# Nanobody mutations against a bacterial NIPSNAP family protein

Target, a bacterial NIPSNAP family protein: MTGSAKVYELRIYHVVPGKMDSLVVRFRDYTDKLFSKHGIKSVAYWMALEEPVKSSTFFYILEHPSREAAAANWKAFQDDPEWKTVKAKSEKNGKLVEKIDSTYLTPTDFSQLPRI

Starting nanobody, numbered sequentially: QVQLVETGGGLVQTGGSLRLSCKASGRSVDDFTTGWFRQAPGKERDFVAKIELFFDTTTYADSVKGRFTISRDNASNMVYLLMNNLKPEDTAVYYCAAVSLSGRGVTSPEKFNYWGQGTQVTVSS

Backbone model:
């Protein structure tokens, strides 16, 4: 492989009713830092403006150096004892997320990526 | 969108015990860092104790360490403050407060978004 082509990953979390605030705190205080620790770069995190999606669905985009790096970095993140502890503690009274959708993307040539 | 109501205050003699209760409605106490604050007449609201989101780490003001215990009961949607060996200087209005933050923050009242109406604790000599 050439190793130079960045890829993006759209992640959509389907959130357990009532658990959006807890999920947001977990990302703000733990997950985003743990992503950085493992070479997973967050582009942006979003909430929807309107119900029912606003309270049920959490959106974010990651940037990976390559598809192969994404797989390696995800495995390292998932195997990290620090992450395992955060996940276990945040979910001791029930899971936060019912389902996660992941789609790997490349930008089109007319894309204007926002500055954060 | 969360309402907090304190109960359990009252008059108690020095050395006595009280358990304060904070009932949450609208949202689960499991979604918040919850704390107790107190305000004596003519003074500012002072931090007493908190229990943090996720890890349930407890923090106490120096003046109450070893005497007070904060706990959370997710099933009843309650946070408790067990106060043992009460002293006259513990006399105050006690407030339950909550915030959607993990326990990175300081113990300052301005960091907490939701507040109860308060319950009076009076410790007689």

All structures and binding effects are computational predictions, not experimental measurements.

(1) The first candidate changed nanobody Arg27 to Lys (CDR1), Leu53 to Arg (CDR2) and Arg104 to Tyr (CDR3). Arg27 had formed a salt bridge with target Asp21, Leu53 had rested against target Val25, and Arg104 had lacked a stable partner. Predicted binding was far weaker than for the starting design, which remained the incumbent. No reliable complex emerged. A charge beside nonpolar Val25 may have been costly, but the effects were not separated.

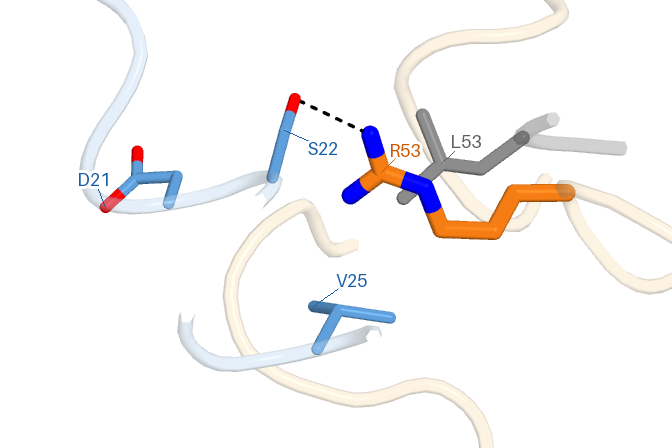
Leu53 to Arg near target Asp21, Ser22 and Val25, with the old side chain gray, the new one orange and target residues blue. Only one of the repeated predictions is pictured each time, with dashes for its possible hydrogen bonds; the discussion ignores those that don't recur across predictions.

(2) Asp30 to Gly (CDR1), Leu53 to Met and Ser102 to Ile (CDR3) were combined. Asp30 had hydrogen-bonded to target Asn93 and Ser102 to target Asp29, while Leu53 had contacted target Val25. The candidate was a stronger predicted binder and became the incumbent. Met53 still lay against Val25, Ile102 grazed it, and Gly30 only brushed Asn93. Target Asp21 lost its salt bridge to Arg27 but gained a hydrogen bond from Ser100 and contact with Leu101. This rearrangement may have helped, although no single mutation could be credited.

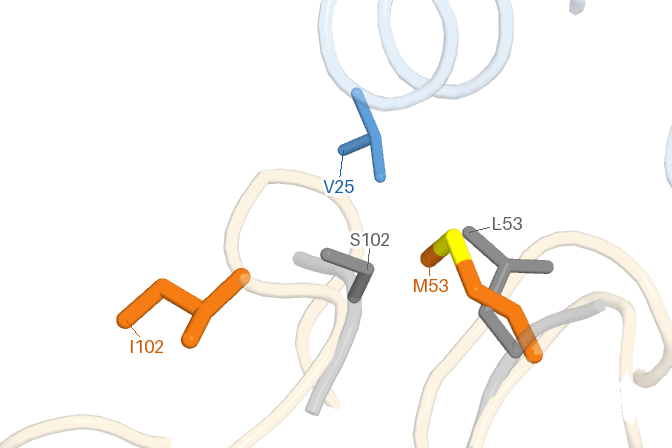
Ser102 to Ile and Leu53 to Met beside target Val25, with the old binder laid onto the new pose.

(3) Asp31 to Leu (CDR1), Phe55 to Pro (CDR2) and Ser100 to Pro (CDR3) were tested together. Asp31 had formed a salt bridge with target Lys19, Phe55 had nestled against target Tyr30, Thr85, Val86 and Lys89, and Ser100 had hydrogen-bonded to target Asp21. The combination was predicted to reduce binding sharply and was discarded. It could not be placed with confidence. It lacked the charge, ring and hydroxyl behind those contacts, and the prolines may also have distorted their loops.

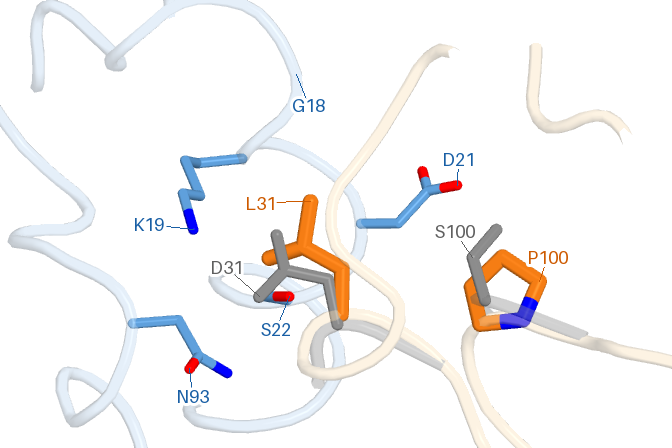
Asp31 to Leu and Ser100 to Pro near target Lys19, Asp21 and Ser22, with the variant laid onto the earlier design's pose.

(4) Arg104 was mutated to Ala. In the incumbent, this arginine had formed a salt bridge and a backbone hydrogen bond with target Asp29 and lain against target Tyr30, close to the like charge of target Lys33. The mutation was computed to destabilize binding, and arginine was kept. Ala104 made no lasting contact. The long, charged side chain apparently gained more from Asp29 and Tyr30 than it lost to repulsion from Lys33.

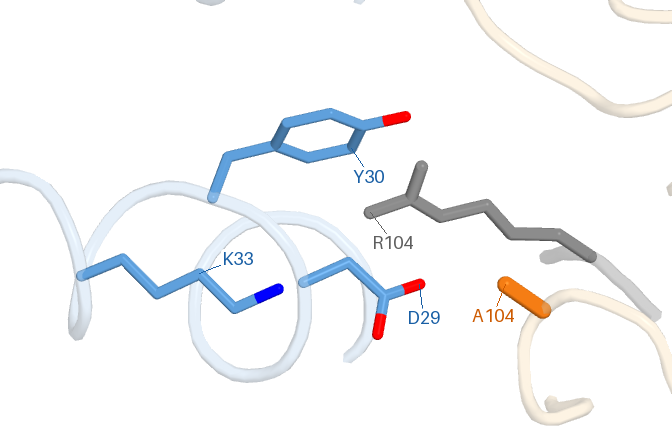
Arg104 to Ala near target Asp29, Tyr30 and Lys33.

(5) This candidate carried Asp31 to Gln, Phe54 to Leu (CDR2) and Ser100 to Pro. Asp31 and Ser100 had engaged target Lys19 and Asp21, respectively. Phe54 had sat among target Ser22, Val25, Arg26, Tyr30, Lys89 and Ser90, with a backbone hydrogen bond to target Lys92. Predicted affinity fell far below that of the incumbent, which was retained. No dependable binding mode was found. Leucine may have underfilled the space between the target's helical segments, but the lost charge or the proline could equally have been responsible.

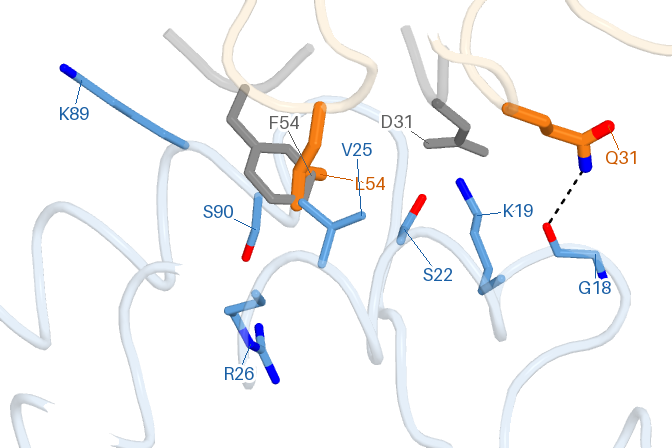
Phe54 to Leu and Asp31 to Gln near target Lys19, Ser22, Val25, Arg26 and Lys89.

(6) Leu101, in CDR3, was mutated to Gln. The leucine had leaned on target Asp21 and made a backbone hydrogen bond to target Arg28. Set against the incumbent, the candidate was a stronger predicted binder and replaced it. Gln101 kept both interactions, so the contacts did not explain the gain. A polar amide may simply have suited these charged surroundings better than a hydrocarbon side chain.

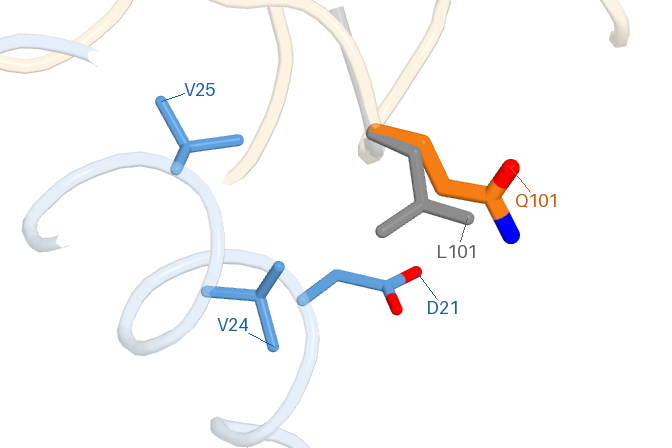
Leu101 to Gln beside target Asp21, Val24 and Val25.

(7) Phe54 to Leu and Phe55 to Ile were combined with Ser100 to Ala. The phenylalanines had covered the target surface around Val25, Tyr30, Val86 and Lys89, and Ser100 had hydrogen-bonded to target Asp21. The set was predicted to reduce binding greatly and was not adopted. The complex could not be modelled reliably. Both CDR2 replacements were hydrophobic, hinting that ring size and shape mattered, although the missing hydroxyl confounded that reading.

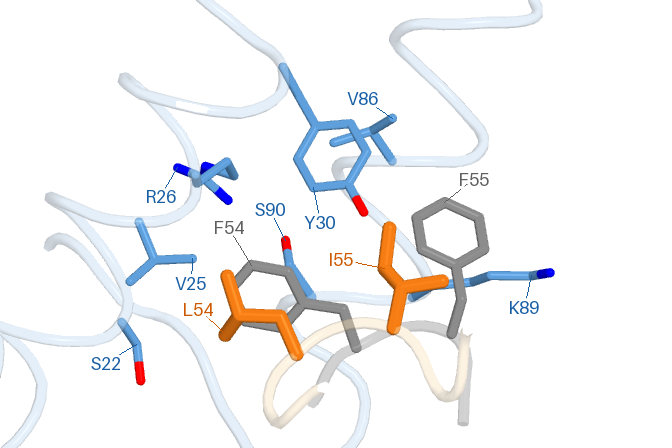
Phe54 to Leu and Phe55 to Ile near target Val25, Arg26, Tyr30, Val86 and Lys89.

(8) The mutations were Arg27 to Phe, Phe55 to Ile and Ile102 to Thr. Arg27 had hydrogen-bonded to the backbone of target Gly18, Phe55 had occupied the target's Tyr30 and Val86 patch, and Ile102 had grazed target Val25. The computed effect was strongly destabilizing for binding, and the incumbent stood. No credible pose was obtained. Losing the arginine or the ring at position 55 seemed likelier to matter than altering the light contact at 102.

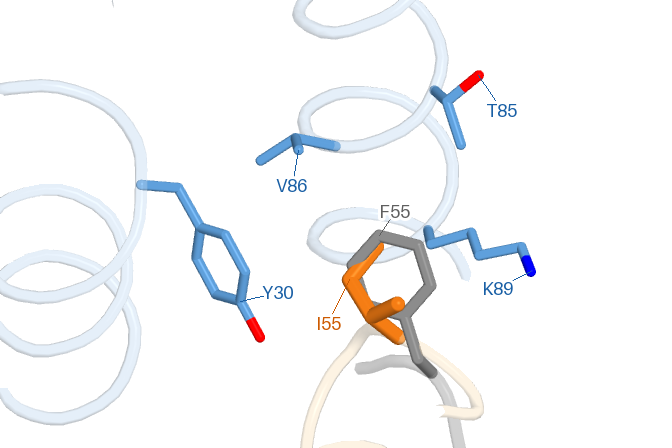
Phe55 to Ile near target Tyr30, Thr85, Val86 and Lys89.

(9) Phe55 alone was mutated to Asn. Its ring had lain against target Tyr30, Thr85, Val86 and Lys89. Predicted binding strength was far lower than for the incumbent, so phenylalanine stayed. The candidate had no convincing placement. A small polar amide probably could not cover this largely nonpolar patch, and loss of the ring may also have contributed in the proline and isoleucine candidates.

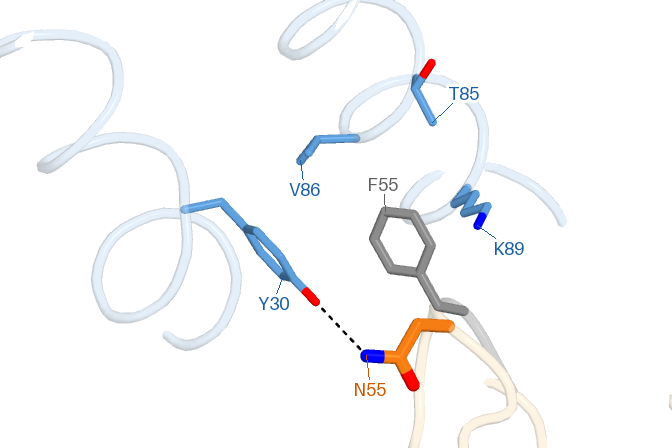
Phe55 to Asn near target Tyr30, Thr85, Val86 and Lys89.

(10) Met53, which had rested on target Val25, was mutated to Val. The candidate was a weaker predicted binder than the incumbent and was dropped. Val53 scarcely reached Val25. Ser100 lost its hydrogen bond to target Asp21, which instead engaged Arg27 and Gln101, and Asp31 gained one to target Ser22. These additions apparently did not compensate, suggesting that position 53 needed the nonpolar reach of methionine or leucine.

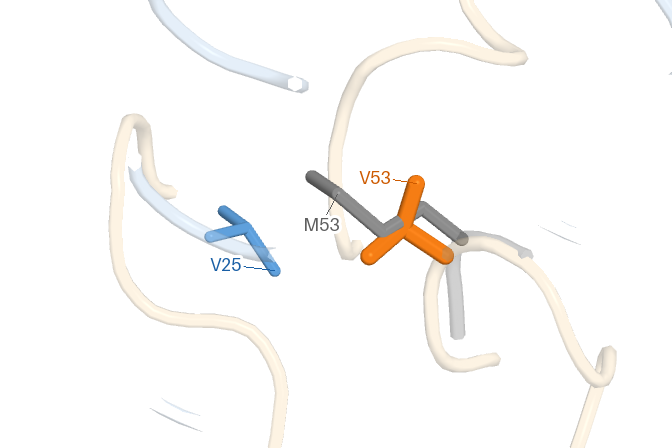
Met53 to Val beside target Val25.

(11) Asp31 to Asn, Gln101 to Asn and Gly103 to Ile (CDR3) were introduced together. Asp31 had paired with target Lys19, Gln101 had contacted target Asp21 and Arg28, and Gly103 had skimmed target Val25 and Asp29. The changes were predicted to weaken binding severely and were rejected. No trustworthy complex resulted. Neutralizing position 31, shortening 101 or crowding the turn at 103 could each have contributed.

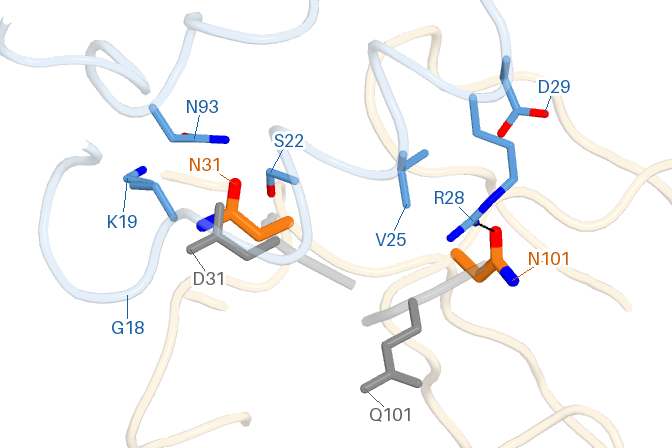
Gln101 to Asn and Asp31 to Asn near target Lys19, Ser22, Arg28 and Asp29.

(12) Asp31 alone was mutated to Tyr. The aspartate had lain against target Lys19 in a salt bridge. The mutation was computed to be strongly destabilizing for binding, and aspartate was retained. The binding mode became uncertain. Tyrosine's bulk may have interfered, but loss of the negative charge was the explanation that also fitted the leucine, glutamine and asparagine candidates.

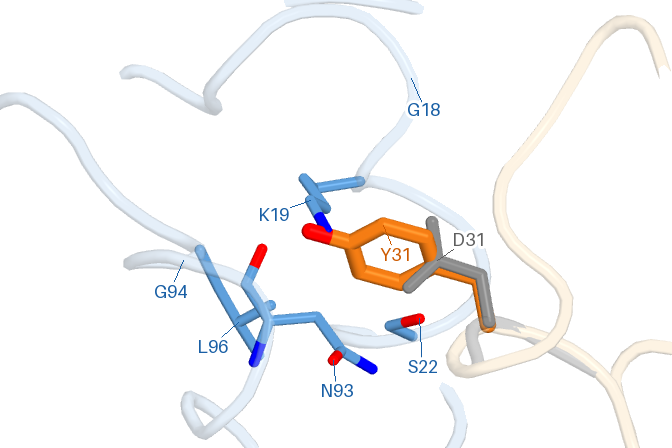
Asp31 to Tyr near target Lys19, Ser22 and Asn93, with the variant laid onto the earlier design's pose.

(13) Arg27 was mutated to Thr. The arginine had donated a hydrogen bond to the backbone of target Gly18. Predicted affinity was far below that of the incumbent, which was kept. Thr27 found no steady partner. In CDR3, Gln101 also lost its backbone hydrogen bond to target Arg28, and Arg104 lost its backbone bond to target Asp29 and its contact with Tyr30. Arginine's reach and hydrogen-bonding group may therefore have helped to seat the whole nanobody.

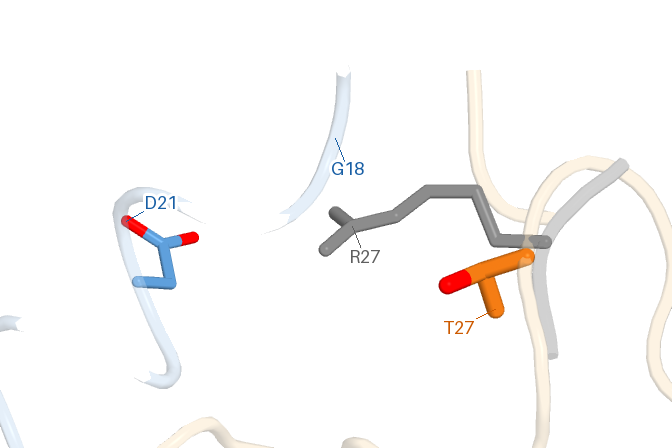
Arg27 to Thr near target Gly18 and Asp21.

(14) Gly30, which had only brushed target Asn93, was mutated to Ala. The candidate was predicted to bind about as well as the incumbent, and glycine was kept. Ala30 and framework Asn74 both settled against Asn93, and Asp31 gained a hydrogen bond to target Ser22. The methyl group appeared to fit, but extra contact with this target loop brought no evident benefit.

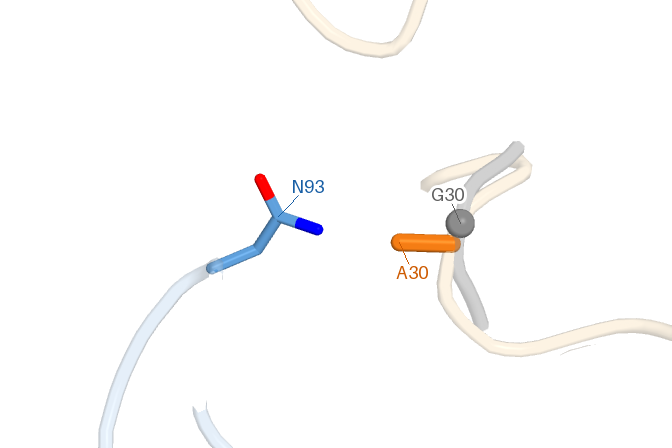
Gly30 to Ala beside target Asn93.

(15) Ser28 to Asp (CDR1), Ser100 to Lys and Arg104 to Tyr were combined. Ser28 had lightly touched target Asn93, Ser100 had hydrogen-bonded to target Asp21, and Arg104 had engaged target Asp29 and Tyr30. The combination was predicted to reduce binding sharply and was set aside. It yielded no reliable pose. Although lysine complemented Asp21 in charge, it may have been too long for serine's place, and replacing Arg104 had already been unfavorable in candidate 4.

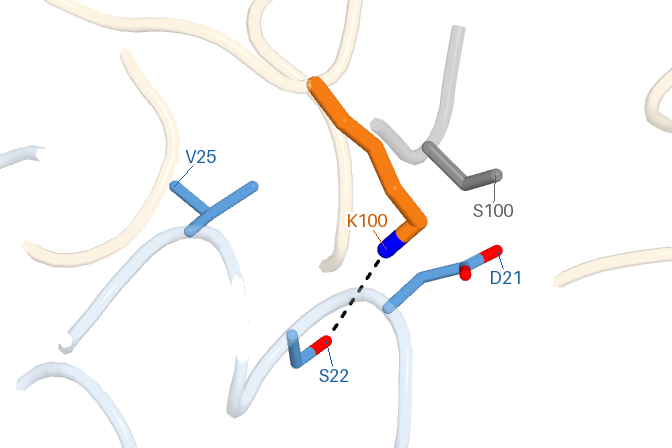
Ser100 to Lys near target Asp21, Ser22 and Val25.

(16) Three CDR3 mutations were made: Ser100 to Val, Gln101 to Leu and Asn113 to Asp. Ser100 and Gln101 had both contacted target Asp21, whereas Asn113 had made no persistent contact. The computed effect on binding was strongly destabilizing, leaving the incumbent in place. The candidate could not be positioned confidently. Leu101 had supported a complex in earlier designs, so the reversion alone seemed insufficient. Valine's inability to hydrogen-bond through its side chain may have added to the cost, as may the new charge at 113.

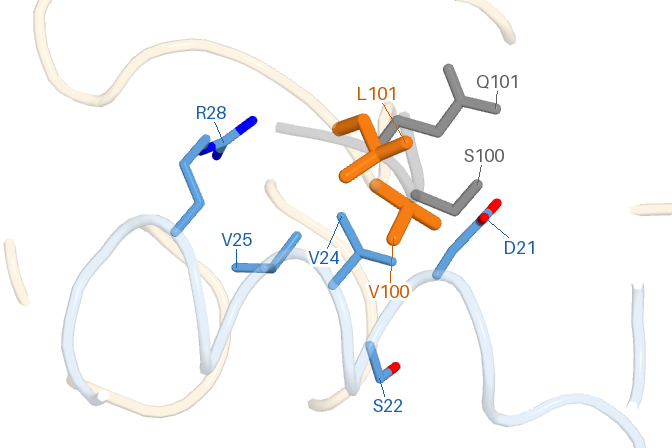
Gln101 to Leu and Ser100 to Val near target Asp21, Val25 and Arg28.

(17) The candidate carried Gly30 to Arg, Asp56 to Glu (CDR2) and Gln101 to Phe. Gly30 had grazed target Asn93, Asp56 had formed a salt bridge with target Lys92, and Gln101 had contacted target Asp21 and Arg28. Predicted binding was far weaker than for the incumbent, which was retained. No dependable complex was obtained. Every replacement was larger, so crowding was plausible, but its source could not be identified.

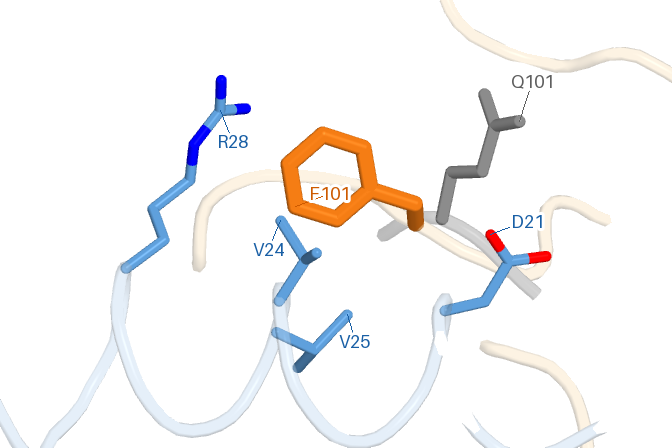
Gln101 to Phe near target Asp21, Val24, Val25 and Arg28.

(18) Ser100 to Gly, Ile102 to Ser and Arg104 to Gly were combined. The original residues had contacted target Asp21, Val25, and Asp29 with Tyr30, respectively. The candidate was a much weaker predicted binder and was not adopted. Ser102 regained its hydrogen bonds to Asp29 and Arg27 its salt bridge to Asp21. However, Gly100 only skimmed target Val25 and Arg28, Gly104 had no stable partner, Gln101 lost its contacts, and Phe54 parted from target Lys89. The glycines probably both removed anchors and loosened CDR3.

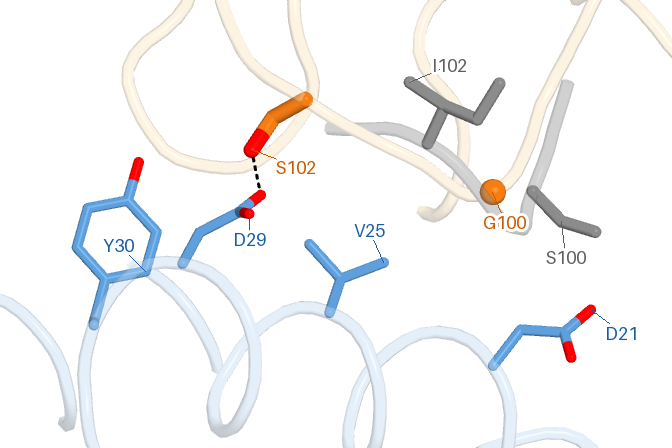
Ser100 to Gly and Ile102 to Ser near target Asp21, Val25, Asp29 and Tyr30.

The best design overall was candidate 6: QVQLVETGGGLVQTGGSLRLSCKASGRSVGDFTTGWFRQAPGKERDFVAKIEMFFDTTTYADSVKGRFTISRDNASNMVYLLMNNLKPEDTAVYYCAAVSQIGRGVTSPEKFNYWGQGTQVTVSS

It carried Asp30 to Gly, Leu53 to Met, Leu101 to Gln and Ser102 to Ile. It was predicted to bind far better than the starting nanobody, with moderate confidence in the modelled interface.

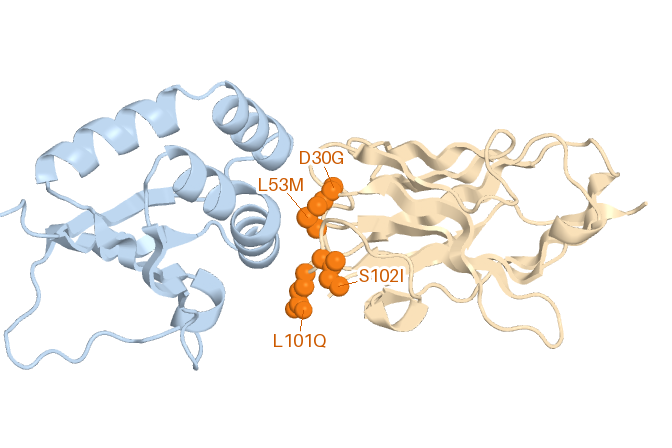
The final complex, with the target pale blue, the nanobody pale orange and side chains that differ from the start as orange spheres.

Against this target, the predictions favored an aromatic center in CDR2. Phe54 and Phe55 covered the helical surface around target Val25, Tyr30, Val86 and Lys89, beside a long nonpolar residue at position 53 that reached Val25. Around this center they favored a negative charge at 31 for target Lys19, arginine at 27 for the backbone of target Gly18, glutamine at 101 beside target Asp21, and arginine at 104 for target Asp29 and Tyr30. Position 30 accepted glycine or alanine. Support for Phe54, for the small hydroxyl of Ser100 at target Asp21 and for Asp56 at target Lys92 was less direct, because these were changed only in combinations.

The predictions argued against removing the CDR2 rings, neutralizing position 31, shortening the side chains at 27, 53 or 104 and, less certainly, replacing Ser100. They gave no reason to trade these anchors for additional polar contacts elsewhere.